# Building an Antibody Interface on an Antidote Protein, One Mutation at a Time

The target was a bacterial addiction module antidote protein.

Target sequence: MDESRFRVFDAAEFLDSEEAIAAYVSDAMQDADPDRLLTALATVARARGMSRLAEATGLGRESLYKALRPGAKPRFDTILRIMKGLDIRLQATVMP

Starting antibody, VH and VL, each numbered sequentially from its first residue: VH: QVQLKESGPGLVAPSQSLSITCTVSGFSLRDSIVHWVRQPPGKGLEWLGIILEFSLKHYDSALMSRLSISKDNSKSQVFLKMNSLQSTDTAMYYCASPANPKDLHLDYWGQGTLVTVSA VL: DVLMTQTPLSLPVSLGDQASISCRSSQILEDSNGNTFLEWYLQKPGQSPKLLIYKASNRASGVPDRFSGSGSGTDFTLKISGVEAEDLGVYYCFQTLGKVMTFGGGTQLEIK

All structures here were modelled, and every binding effect was predicted by scoring those modelled interfaces; nothing was measured.

## CDR-H1 and CDR-H2: the helical face

The first mutation was VH Arg30 to Glu, in CDR-H1, and with it the binder ended up predicted to be stronger. Arg30 had formed a salt bridge with the target's Asp31 while sitting close to the target's Arg36, a like charge. Glu30 reversed this: it made a salt bridge with Arg36 and lay near Asp31 instead. An acid may suit Arg36 better, but one like-charge neighbour was traded for another, so the contacts do not settle the matter. VH Phe54 also gained contact with the target's Thr39. Glu30 was carried forward into the baseline.

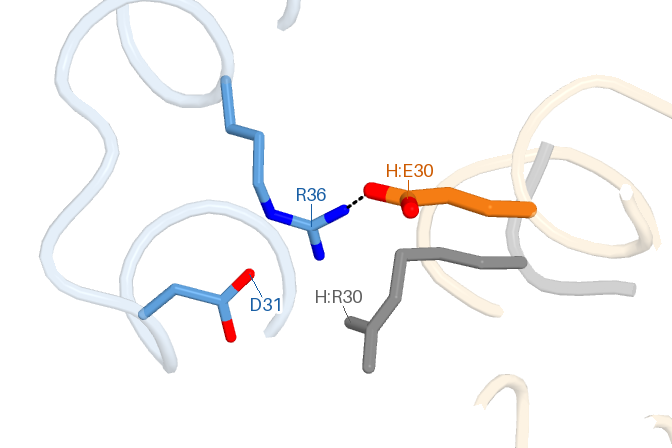
VH Arg30 to Glu beside the target's Asp31 and Arg36, with the old side chain in gray, the new one in orange and the target's residues in blue. The close-ups each come from a single predicted structure, whose polar contacts are dashed; the discussion ignores those that don't recur across predictions.

For the next mutant, VH Phe54 to Leu in CDR-H2, the predicted affinity declined sharply. In the baseline, Phe54 lay against the target's Tyr24, Asp27, Ala28, Arg36, Thr39 and Ala40, a broad patch of helical surface. The model could not place the Leu54 mutant reliably, so its contacts cannot be read. Leu is smaller than Phe and not aromatic, and probably covers less of that patch. The baseline kept Phe54.

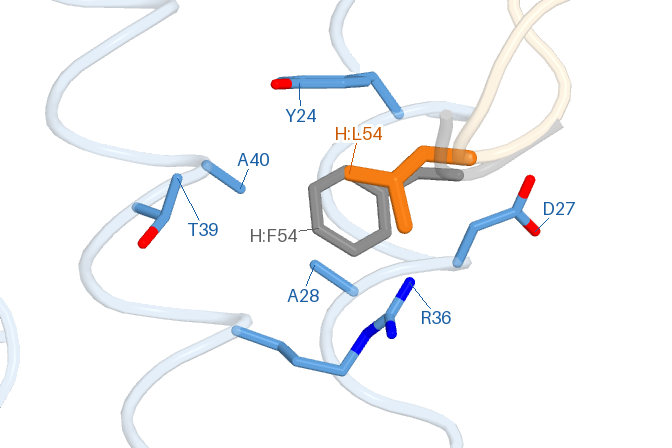
VH Phe54 to Leu, with the target's Tyr24, Asp27, Ala28, Arg36, Thr39 and Ala40.

## CDR-L1, CDR-H1 and CDR-H2: around the Arg7 to Phe9 loop

Given VL Asp31 to Asn, in CDR-L1, the model expected improved binding. Asp31 had made no lasting contact with the target, and Asn31 only grazed the target's Val8. The larger changes were in VH. Glu53 gave up its hydrogen bond and packing with the target's Tyr24 for a salt bridge with the target's Arg7, the backbone of Pro101 formed a hydrogen bond to Arg7, and Lys102 came to rest on the target's Phe6. Removing a negative charge may have favored this arrangement, though the local contacts do not show how. Asn31 joined the baseline.

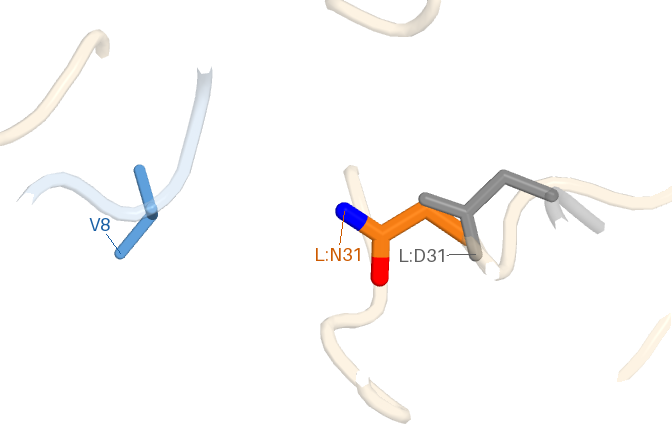
VL Asp31 to Asn, with the target's Val8.

VH Ile33 to Arg, in CDR-H1, was predicted to be far weaker than the baseline. Ile33 had packed against the target's Phe9, one greasy side chain on another. No trustworthy placement emerged for the Arg33 mutant. A long, charged side chain was probably a poor replacement in a hydrophobic contact. Ile33 stayed.

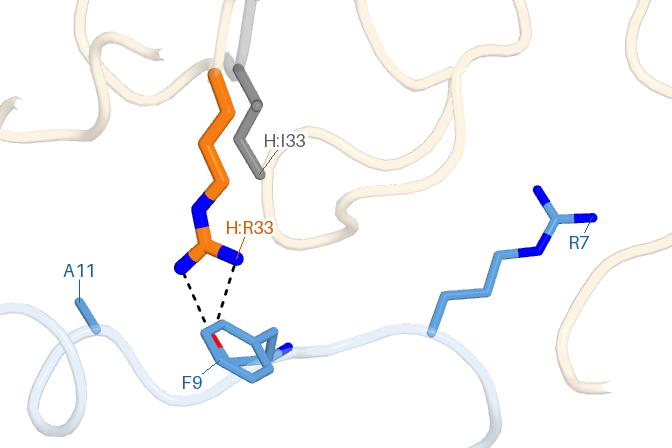
VH Ile33 to Arg, with the target's Arg7, Phe9 and Ala11.

The VH Glu53 to Tyr mutant, in CDR-H2, looked like a much worse binder than the baseline in the predictions. Glu53 had been holding the target's Arg7 through a salt bridge. The modelled position of the Tyr53 mutant was too uncertain to interpret, but Tyr carries no negative charge and could not have kept that salt bridge, which is a likely part of the loss. Glu53 was retained.

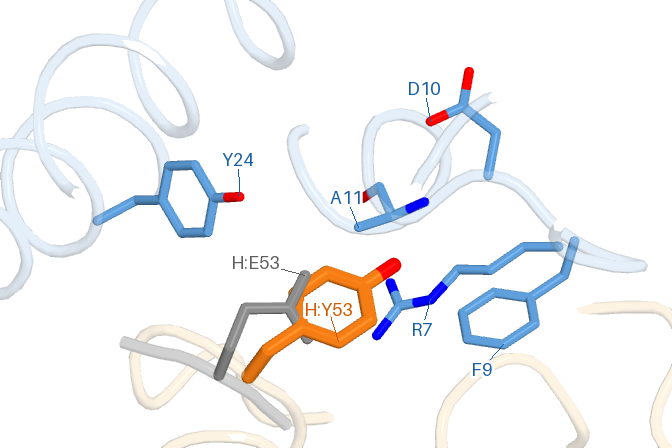
VH Glu53 to Tyr, laid onto the earlier design's pose, with the target's Arg7, Phe9, Asp10, Ala11 and Tyr24.

## CDR-L3 and CDR-L1: the light-chain edge

With VL Lys99 to Tyr, in CDR-L3, the binder ended up predicted to be weaker. Lys99 had touched the target's Glu13, Phe14 and Asp16 and formed a salt bridge with Asp16. Tyr99 still packed on Phe14 and Asp16 but lost Glu13 and the salt bridge. There were gains elsewhere: VH Glu53 packed on the target's Tyr24, VH His58 made a hydrogen bond to the backbone of Phe14, and VL Met101 reached Phe14. These did not offset the decline. The bulk of Tyr may have been a problem, but the contacts do not prove it. Lys99 remained in the baseline.

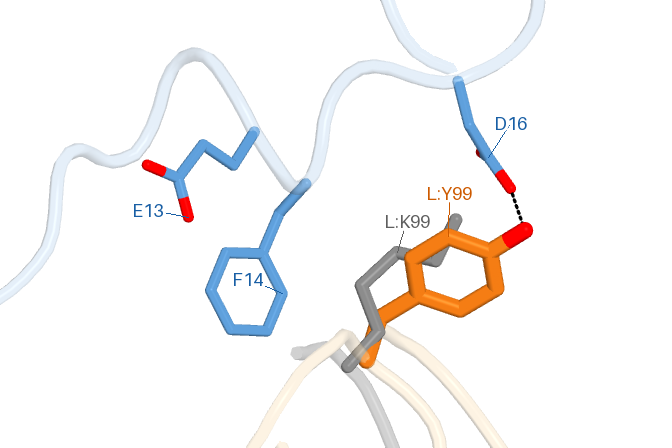
VL Lys99 to Tyr, with the target's Glu13, Phe14 and Asp16.

For VL Lys99 to Thr, at the same position, the predicted affinity improved. Thr99 kept its packing on the target's Glu13 and Phe14 but gave up the contacts with Asp16, including the salt bridge. VH His58 then formed a hydrogen bond with Asp16. A small side chain may have left room for that partner. The result also suggests that losing the Lys99 salt bridge was not, by itself, costly. Thr99 was carried forward.

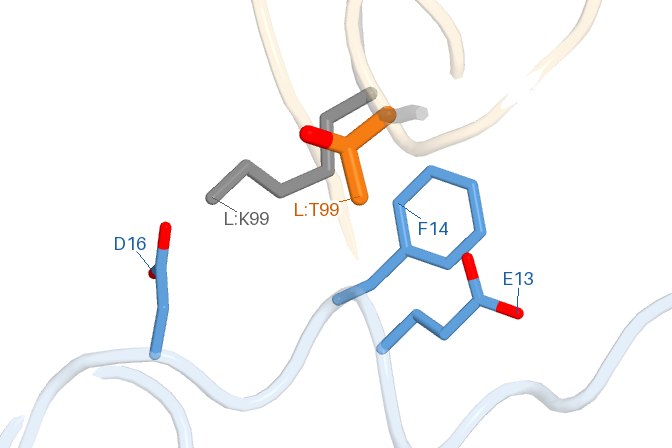
VL Lys99 to Thr, with the target's Glu13, Phe14 and Asp16.

Given VL Asn33 to Tyr, in CDR-L1, the model expected binding to be about unaltered. Asn33 had no steady contact with the target, whereas Tyr33 packed on the target's Val8 and Phe9. The added aromatic contact brought no predicted benefit, and the contacts do not say why. The baseline kept Asn33.

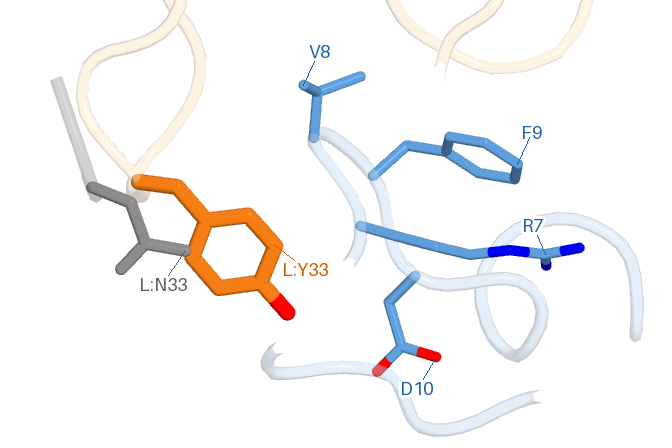
VL Asn33 to Tyr, with the target's Arg7, Val8, Phe9 and Asp10.

## CDR-H2: the central loop

VH Ser55 to Trp was predicted to be far weaker than the baseline. Ser55, a small polar residue, had made a hydrogen bond with the target's Asp27. The Trp55 mutant had no dependable modelled placement. Trp is far larger than Ser, and was probably too bulky for this spot. Ser55 stayed.

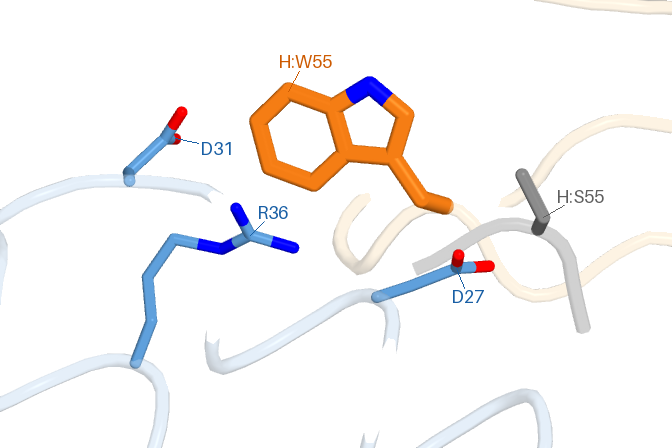
VH Ser55 to Trp, with the target's Asp27, Asp31 and Arg36.

The VH Leu56 to Ile mutant looked like a much worse binder than the baseline by prediction. Leu56 had nestled among the target's Ala11, Phe14, Leu15 and Tyr24. The model was unsure where the Ile56 mutant would sit. Ile is as hydrophobic as Leu and the same size, so the difference probably lay in shape: Ile branches closer to the backbone. Leu56 was kept.

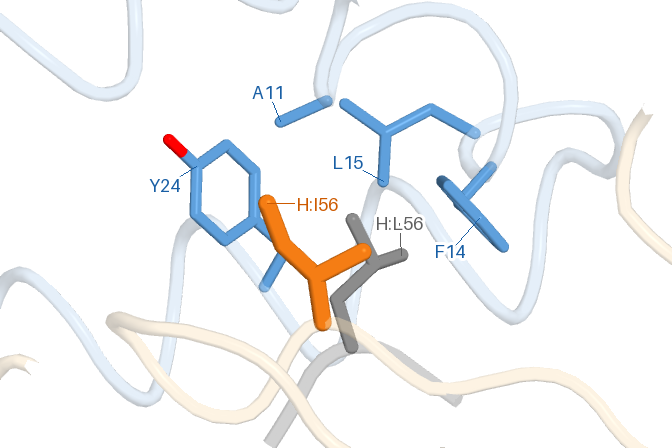
VH Leu56 to Ile, with the target's Ala11, Phe14, Leu15 and Tyr24.

With VH Leu56 to Met, the binder again ended up predicted to be far weaker. The baseline contacts were the same four target residues, and again the mutant's pose could not be trusted. Met is also hydrophobic, but it is unbranched and more flexible, so it may have filled the space less well. Leu56 held its place.

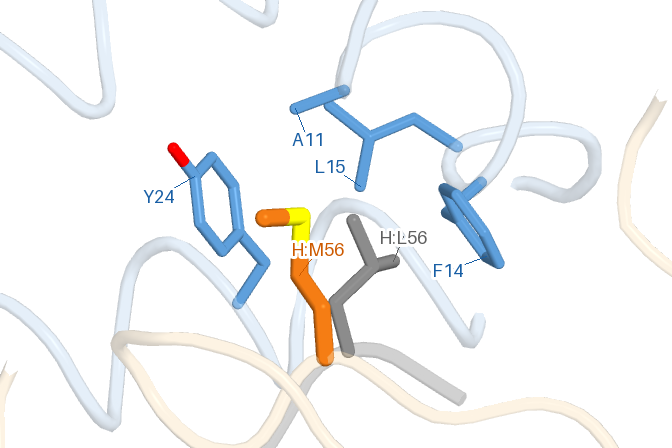
VH Leu56 to Met, with the target's Ala11, Phe14, Leu15 and Tyr24.

For VH Phe54 to Glu, the predicted affinity fell by a large margin. Phe54 still covered the target's Tyr24, Asp27, Ala28, Arg36, Thr39 and Ala40 in the baseline, and the Glu54 mutant had no well-defined pose. Glu offers a charge where Phe offered a broad aromatic surface, which probably explains much of the loss. Phe54 remained.

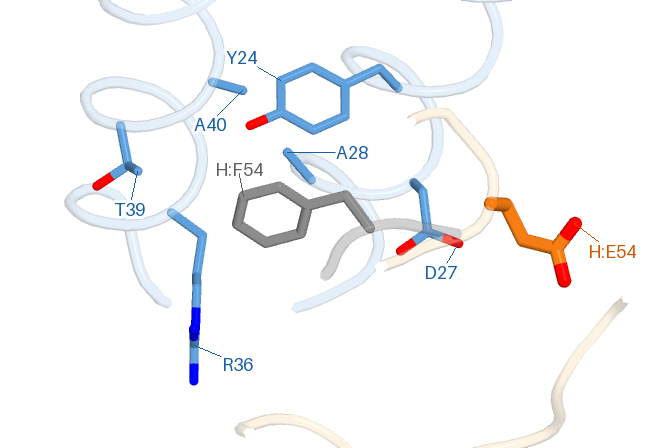
VH Phe54 to Glu, laid onto the earlier design's pose, with the target's Tyr24, Asp27, Ala28, Arg36, Thr39 and Ala40.

Given VH Lys57 to Arg, the model expected diminished binding. Lys57 had only brushed the target's Phe14, and Arg57 made no steady contact at all. Both side chains are positively charged, and so slight a change in contact does not really explain the result. Lys57 was kept.

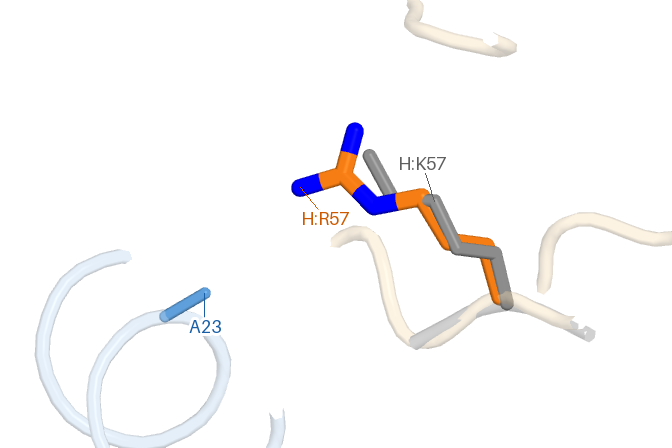
VH Lys57 to Arg, with the target's Ala23.

## CDR-L1: against Val8

VL Phe37 to Leu was predicted to be stronger than the baseline. Phe37 had packed on the target's Val8, and Leu37 did the same. The new feature was VL Lys55, in CDR-L2, which now also rested on Val8. The smaller Leu may have made room for it. Leu37 entered the baseline.

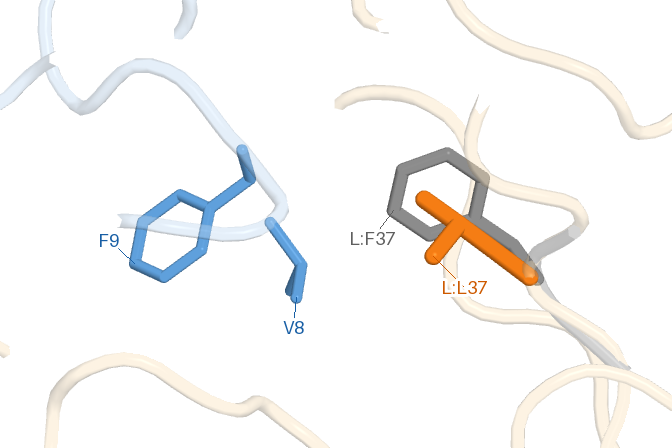
VL Phe37 to Leu, with the target's Val8 and Phe9.

The VL Asn33 to Ser mutant looked like neither a better nor a worse binder than the baseline, as far as the predictions could tell. Asn33 had made only marginal contact with the target's Arg7, Val8 and Phe9, and Ser33 made none that lasted. With so little contact to lose, a neutral result is reasonable. Asn33 stayed.

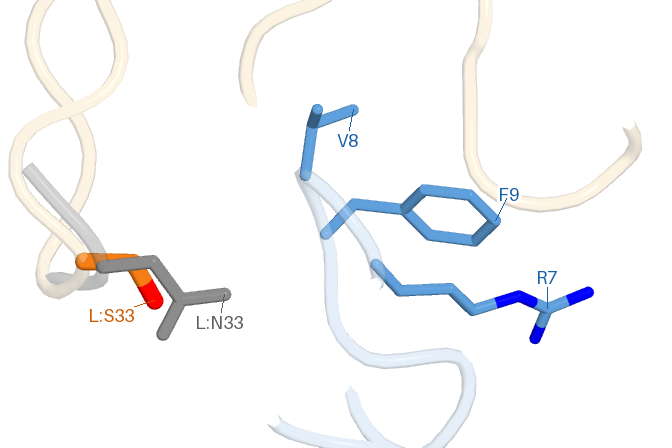
VL Asn33 to Ser, with the target's Arg7, Val8 and Phe9.

With VL Asn31 to Asp, which restored the starting residue, the binder ended up predicted to be weaker. The side chain of Asn31 had by now formed a hydrogen bond to the backbone of the target's Val8; Asp31 made no steady contact. The whole pose shifted. VH Glu53 left the target's Arg7 for Ala11 and Tyr24, VH Glu30 lost its packing on Arg36, and VH Ile50 lost Phe14. The added negative charge may have disfavored the baseline arrangement. Asn31 was retained.

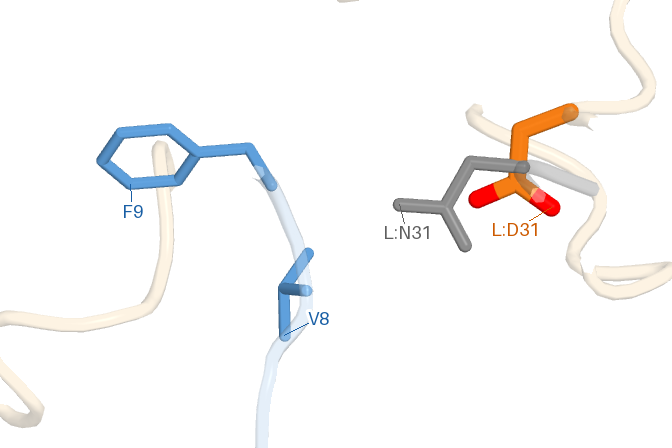
VL Asn31 to Asp, with the target's Val8 and Phe9.

## The complete interface

The best design carried four mutations: VH Arg30 to Glu, VL Asp31 to Asn, VL Lys99 to Thr and VL Phe37 to Leu. It was predicted to bind far more strongly than the starting antibody.

Final design: VH: QVQLKESGPGLVAPSQSLSITCTVSGFSLEDSIVHWVRQPPGKGLEWLGIILEFSLKHYDSALMSRLSISKDNSKSQVFLKMNSLQSTDTAMYYCASPANPKDLHLDYWGQGTLVTVSA VL: DVLMTQTPLSLPVSLGDQASISCRSSQILENSNGNTLLEWYLQKPGQSPKLLIYKASNRASGVPDRFSGSGSGTDFTLKISGVEAEDLGVYYCFQTLGTVMTFGGGTQLEIK

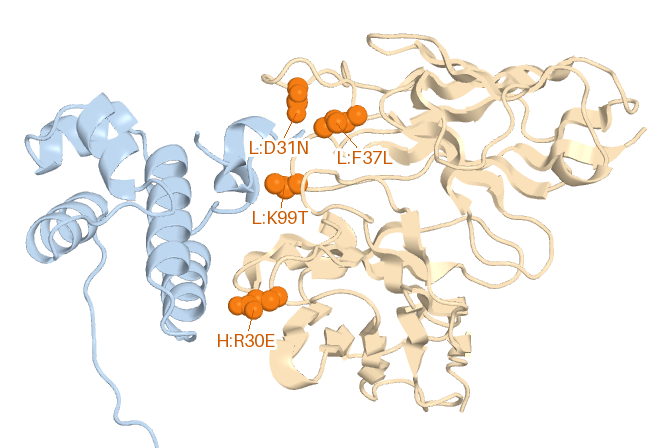
The whole final complex, with the target in pale blue, the binder in pale orange and the side chains that differ from the start as orange spheres.

## What this target wants from a binder

The predictions favor a CDR-H2 that is left largely intact. Position 54 wants a broad aromatic side chain over the target's Tyr24 to Ala40 patch, since both Leu and Glu were costly. Position 56 wants Leu specifically; being hydrophobic was not enough for Ile or Met. Position 55 favors a small polar residue near Asp27 over a bulky Trp, and position 53 an acid facing Arg7 over Tyr.

In CDR-H1, a hydrophobic residue at 33 suits Phe9, and Arg should be avoided there. An acid at 30 is favored over Arg, near the target's Arg36, although the reason is less certain.

On the light chain, Asn is favored over Asp at 31, a preference seen in both directions. Small Thr did better at 99 than Lys, and Tyr did worse. Leu is preferred to Phe at 37, against Val8. Position 33 tolerated Asn, Tyr and Ser alike, a reminder that an extra contact does not guarantee a predicted gain.